User: A histidine sits on one of this target's helices, with a glutamate about a turn away. What is the protein, and what binder do we start from?

Expert: The target is a zinc finger DksA/TraR C4-type domain-containing protein from an unclassified Nocardioides, and the binder is an 85-residue helical minibinder. All structures and binding outcomes here are computed, not measured.

User: These are the sequences.

Target: MPSHAPSSARASSSAPEGVAHPSTCQGPHMTTSDASSLNAFTNMHDYLATVEDARRRQLDALPTRTLDPVEAAHRAAVEQIVDEVVTARHRLTVGLYGVCTGCEEPIATERLEFRPWATTCIKCSQR

Starting binder: QSLMEQAKDKLRELMKGIAQDALNEFLKRVDEFENSETGSEEEDRALRRAHIRLEREFRKKVKSEKKLREFNKIIEVILRILLGQ

A model of the two together, with the target as the first chain:
């Protein structure tokens, strides 16, 4: 299982296969019985669940009150990641994984390889 | 002093004397991203590559799990500031 900042070194091993379509599809010719597509969905589903569990444990271990602004910001960052993972898991189940919630354009494959729980493209992430 | 500057200062202190070329490149990419009015895929890629290099160089020199957790904490704060603006 990767560490809490794992995806930078893990390029593509459990990520969707880099298609322009949401994660459960390899392209317009794919069917639900395709073992390769089903394995990729299952791997991403399981991976996101483990990320959520790990990040929730991290959040539980972080102080809820601190005078150090960087410590407080770190807790907020972990909270945001949990929220993103929850959203990404839901979008995976409804066939919208990899589609930006802000602009509805595909999220760049490289972004999803490094941040599999991303729900927005880089432009929408900056707002 | 802004939160970003506080985080950068903590990173400089943690990495004092360690992998300064990688640190300078990472901080340069953070500054460029911070001053961009819209993110681009090229800017995101450059920042991501600099982050990977920085972590790799840090791990070569620093074996302490406590210091690695501090490194990760600071990086996550910097990245949240950049992505949540």

Assume R48I is introduced in the binder's third helix. Is binding predicted to drop?

Expert: No, it's predicted to rise, and this variant becomes the current lead. Arginine lies against target F114 and forms a salt bridge with target E110. Isoleucine keeps the F114 contact, while binder R49 picks up E110 and binder D44 pairs with target R111. A compact hydrophobic side chain probably suits the aromatic ring, leaving the charge pairing to its neighbors.

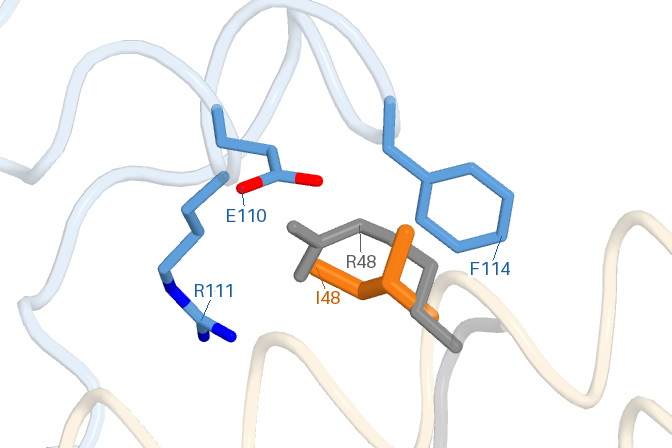
R48I beside target E110, R111 and F114, with the old side chain gray, the new one orange and target residues blue. Throughout, dashed lines are the polar contacts of just the one model drawn; the text counts only contacts that most of the models share.

User: Does Q6I, in the first helix, cost us any binding?

Expert: No, predicted binding holds, and the current lead stays. Either side chain only grazes target P69 and V70, so the added hydrophobicity seems to have little to work with. Binder K10 also loses its salt bridge to target D68, with no clear net effect.

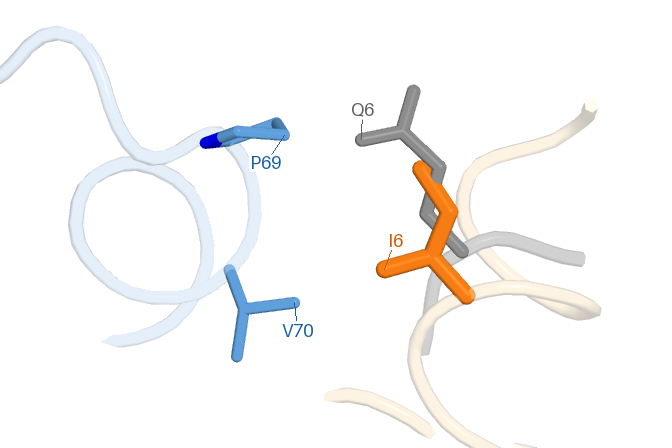
Q6I with target P69 and V70.

User: Does Q85L, at the binder's C-terminus, bind less or more avidly than the current lead?

Expert: Less avidly, by prediction, so it is dropped. Glutamine just brushes target S125. Leucine rests against target Q80 and makes a backbone hydrogen bond to it. Those contacts don't explain the loss, though a greasy side chain may be ill suited to this polar edge.

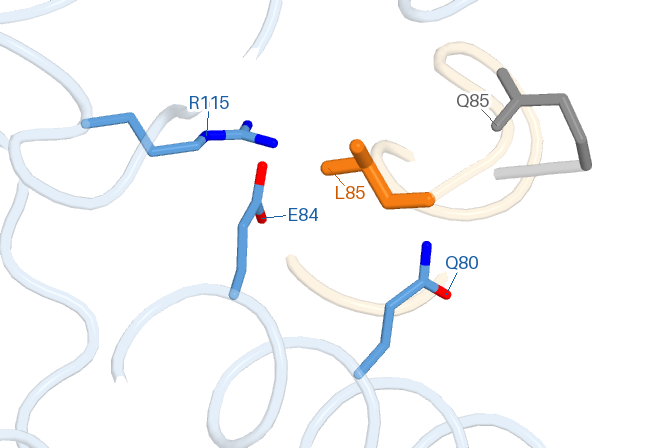
Q85L with target Q80, E84 and R115, the old binder laid onto the new pose.

User: Assume Q85R instead. Is binding predicted to drop?

Expert: No, it's predicted to stay level, and we keep glutamine. Arginine skims target Q80, T120, S125 and R127 without settling on any. That fits a chain end that tolerates a flexible polar residue but gains little from it.

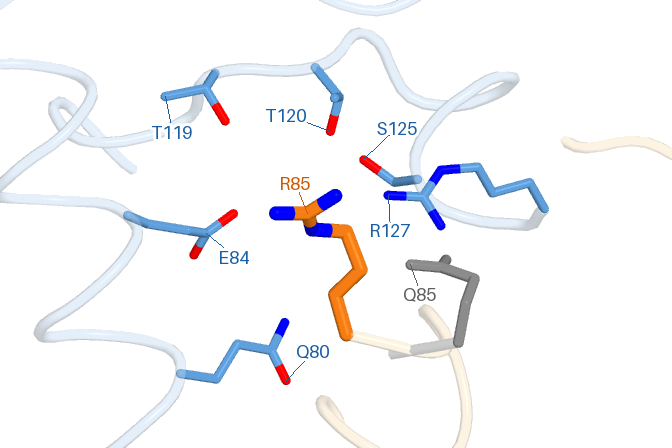
Q85R with target Q80, E84, T119, T120, S125 and R127, the old binder laid onto the new pose.

User: Does K10R, in the binder's first helix, cost us anything?

Expert: No, it gains predicted binding and joins R48I in the current lead. Both lysine and arginine form a salt bridge with target D68 and lean on target V70. With the partners unchanged, the reason is uncertain, but arginine's broad guanidinium group may hold the carboxylate better.

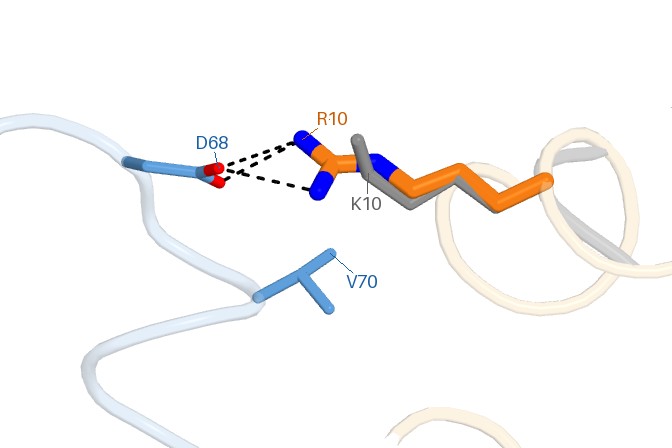
K10R with target D68 and V70, the old binder laid onto the new pose.

User: Is E76F, in the fourth helix, a less or more avid binder than the current lead?

Expert: Far less avid, the predictions say, so glutamate stays. It forms a salt bridge with target R55 and a hydrogen bond to target H74, the histidine you mentioned. Phenylalanine touches target H74, V78 and I81 but can make neither polar interaction. The new hydrophobic contact apparently cannot repay leaving those polar groups without their partner.

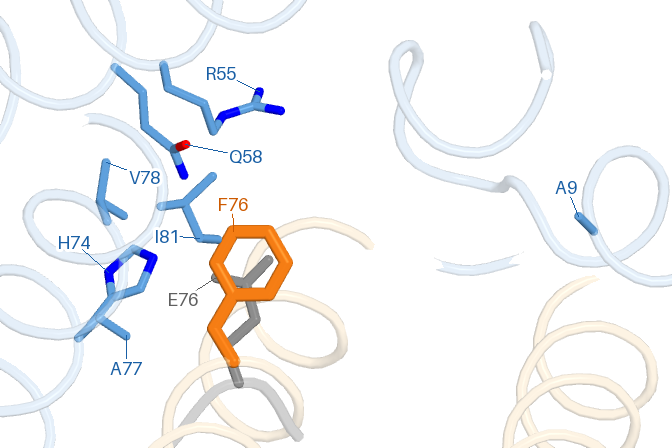
E76F with target A9, R55, Q58, H74, A77, V78 and I81.

User: Suppose we introduce T38Q, in the loop between the second and third helices. Is binding expected to fall?

Expert: No, it's expected to stay about level, and the edit isn't kept. Threonine and glutamine both make only glancing contact with target Q126, so the longer side chain seems to find nothing new.

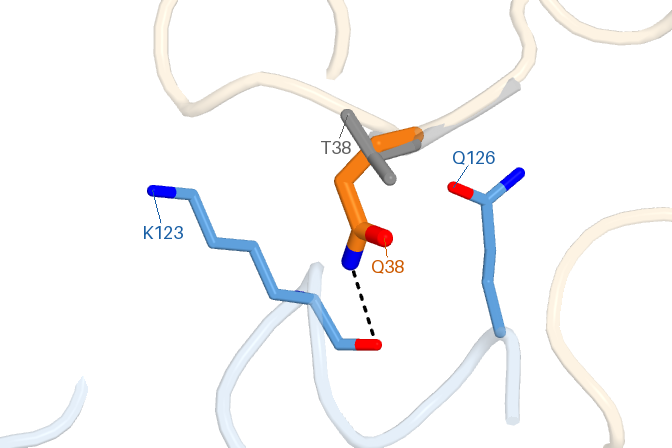
T38Q with target K123 and Q126.

User: Does D44M/N72D, in the third and fourth helices, cost us binding?

Expert: Yes, predicted binding is lost, and both edits are dropped. Binder D44 pairs with target R111 and touches I122. Methionine lies against target E110, R111 and I122, but has no charge to pair. Binder N72 has no steady partner, and aspartate only brushes target S13.

Nearby, binder R45 and R49 lose contacts with target E110, and binder F33 leaves target I122. In exchange, binder L79 reaches target F114 and the backbone of binder L83 hydrogen-bonds to target S125. A disturbed charge network is a plausible cause, but the two edits can't be separated.

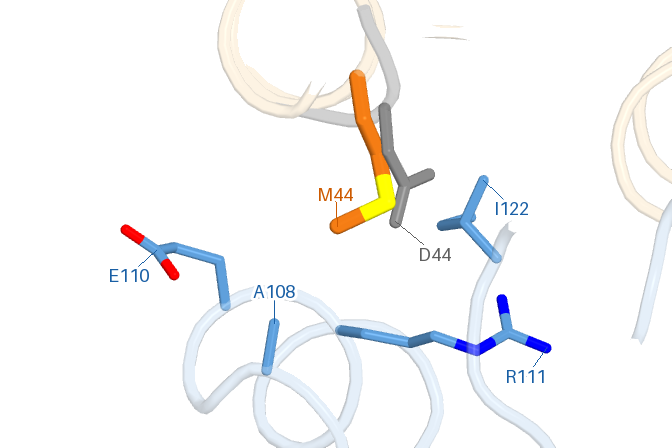
D44M with target A108, E110, R111 and I122.

User: Does F33H, in the second helix, bind less or more avidly?

Expert: Less avidly in the model, so phenylalanine stays. It nestles against target I122 and Q126. Histidine still touches I122 and hydrogen-bonds to Q126, but its smaller, more polar ring is probably a poorer cover for the isoleucine.

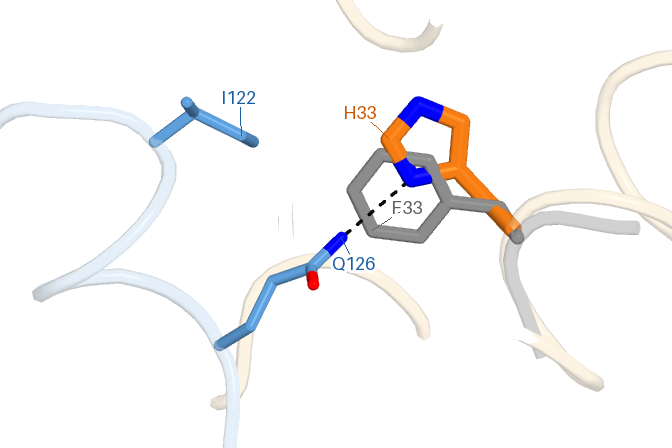
F33H with target I122 and Q126.

User: Assume Q85F is introduced at the C-terminus. Is binding predicted to drop?

Expert: Yes, it's predicted to drop, and the current lead stands. Glutamine here grazes target S125 and R127, whereas phenylalanine settles against target Q80. Leucine and phenylalanine both lose while arginine holds, which suggests this end prefers to be polar.

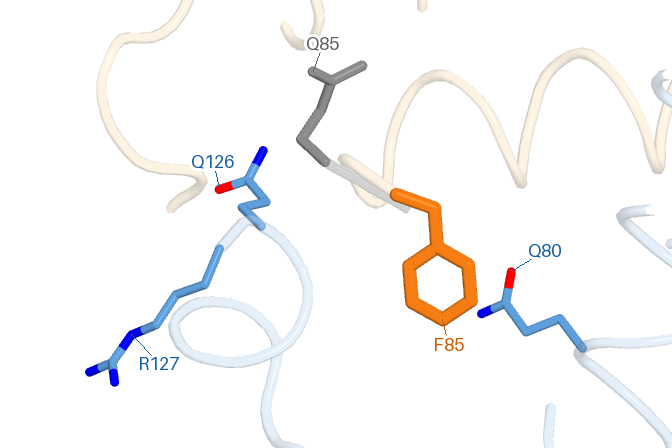
Q85F with target Q80, Q126 and R127.

User: Does K73W, in the fourth helix, cost us anything?

Expert: Yes, a great deal of predicted binding, so it is discarded. Lysine runs along target E71 and H74 and forms a salt bridge with E71. Tryptophan contacts target V70 and H74 but gives up that bridge. Binder E70 also no longer sits close to the like-charged target E71, yet this doesn't rescue the variant. The lost charge pair probably matters, and the ring's bulk may too.

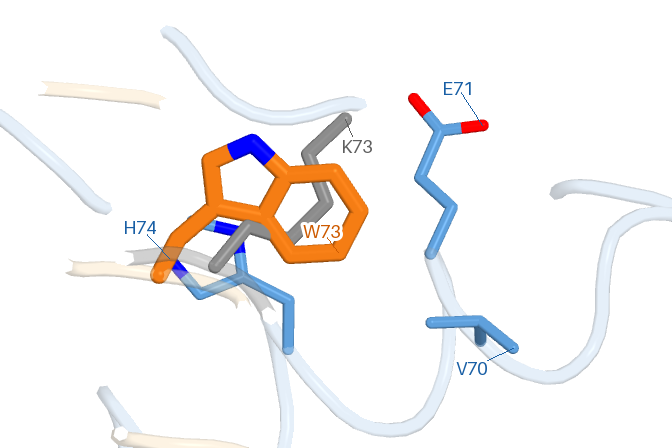
K73W with target V70, E71 and H74.

User: Does the binder with F71L, in the same helix, bind less or more avidly?

Expert: About equally avidly, as modelled, and the current lead is unchanged. Neither side chain has a steady contact with the target, which is likely why swapping one hydrophobic residue for another matters little.

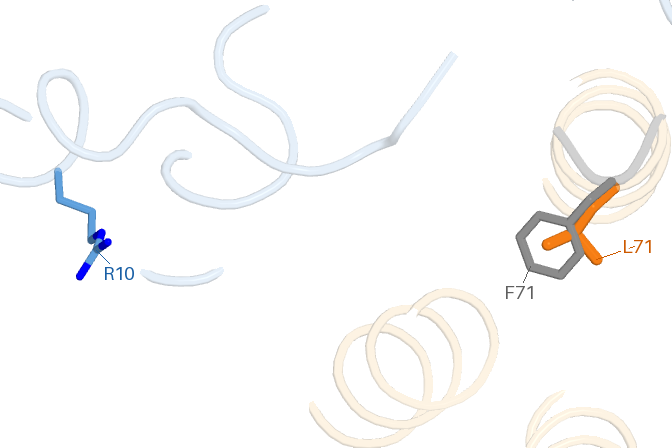
F71L with target R10.

User: Assume N72S next door. Is binding predicted to drop?

Expert: No, it's predicted to stay level, so asparagine remains. It has no lasting partner, and serine merely grazes target S13. The position looks peripheral, although that doesn't tell us what aspartate did in the earlier pair.

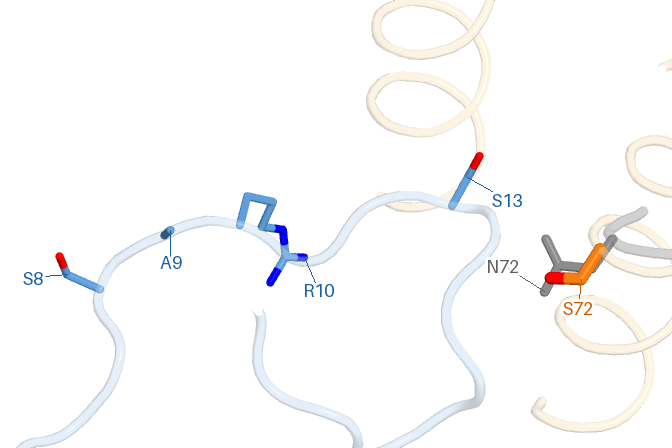
N72S with target S8, A9, R10 and S13.

User: Does Q6I/R80Y, in the first and fourth helices, cost us binding?

Expert: No, it gains predicted binding, and both edits enter the current lead. Binder I6, like glutamine, only skims target P69 and V70, and binder L3 loses touch with target A73. Binder R80 lies over target A76 and A77 and hydrogen-bonds to target Q80. Tyrosine gives up that bond and lies against all of them.

A flat ring may suit the shallow surface that alanines leave on a helix. Q6I alone was neutral on an earlier lead, which hints at the tyrosine, but R80Y is never seen alone, so the gain belongs to the pair.

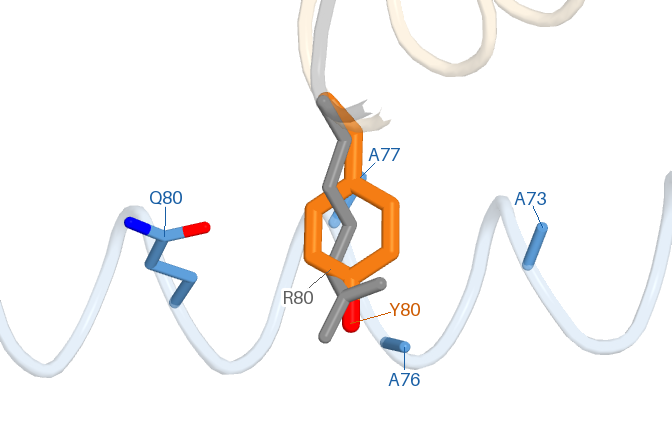
R80Y with target A73, A76, A77 and Q80.

User: Does V77A, in the binder's fourth helix, bind less or more avidly than the current lead?

Expert: About equally, by prediction, and valine stays. Alanine keeps the contacts with target A73 and H74, while binder Y80 and I81 now reach target A73. Binder E70 is also no longer close to target E71. The neighbors may be making up for the smaller side chain.

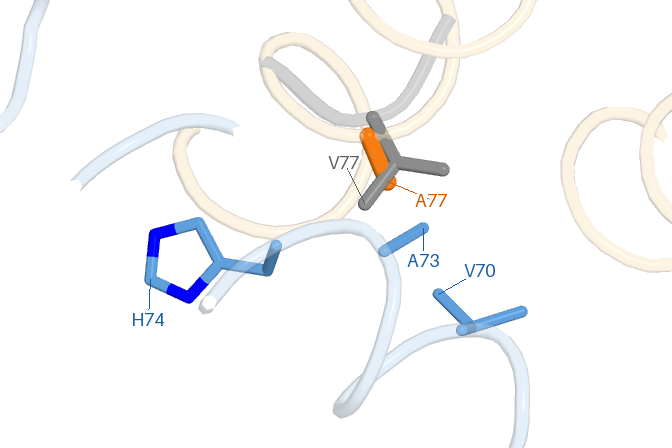
V77A with target V70, A73 and H74.

User: Assume K73S/L82H, both in the fourth helix. Is binding predicted to drop?

Expert: Yes, it's predicted to drop sharply, and neither edit is kept. Serine still touches target H74 but loses lysine's salt bridge to target E71. Binder L82 brushes target Q126, while histidine finds no steady partner. Binder Q85 also loses a contact with target Q80, and binder E70 is again clear of target E71. The result echoes K73W and fits a need for the salt bridge, though L82H may contribute.

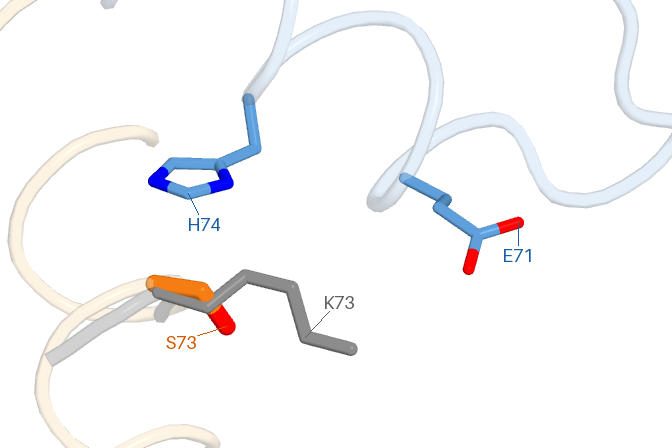
K73S with target E71 and H74.

User: Does S36Q, in the loop after the second helix, cost us anything?

Expert: No, predicted binding holds, and the current lead stays. Serine and glutamine each only graze target Q126. As with T38Q, a longer polar side chain in this loop appears to add nothing.

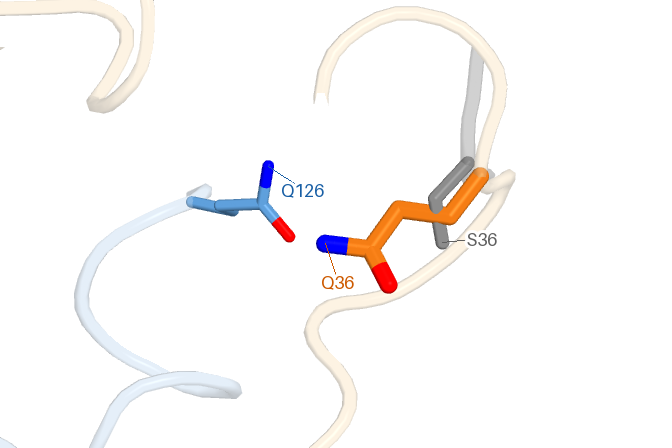
S36Q with target Q126.

User: Which design is best overall?

Expert: The one carrying Q6I/K10R/R48I/R80Y. It is predicted to bind far better than the start, and its modelled interface is a confident one.

Final binder: QSLMEIAKDRLRELMKGIAQDALNEFLKRVDEFENSETGSEEEDRALIRAHIRLEREFRKKVKSEKKLREFNKIIEVILYILLGQ

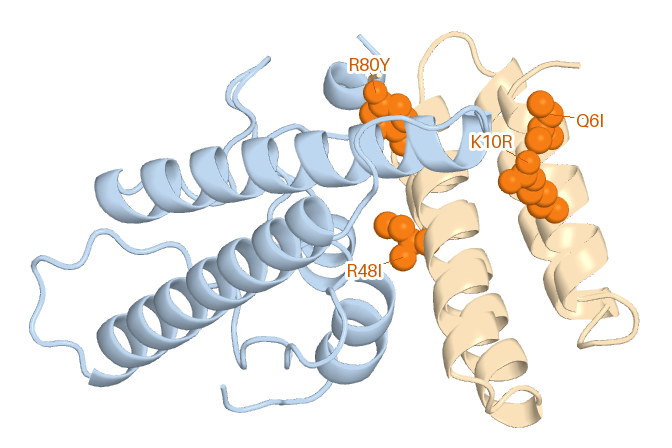
The whole final complex, with the target pale blue, the binder pale orange and side chains that differ from the start as orange spheres.

User: What does this target want from a binder?

Expert: The predictions favor charge pairs placed beside modest hydrophobic patches. Around target H74, they favor glutamate at binder position 76, reaching target R55 and H74, and lysine at binder position 73, facing target E71. Arginine at binder position 10 suits target D68. Binder D44, R45 and R49 supply the matching charges for target R111 and E110.

For the patches, they favor isoleucine at binder position 48 against target F114, and phenylalanine at binder position 33 against target I122. Tyrosine at binder position 80, over target A76 and A77, is favored in combination with Q6I. Binder position 77 accepts valine or alanine, and positions 36, 38, 71 and 72 tolerate the mild substitutions tried singly.

They disfavor trading the charges at binder positions 73 and 76 for aromatic rings, putting histidine at binder position 33, and ending the chain with a hydrophobic residue.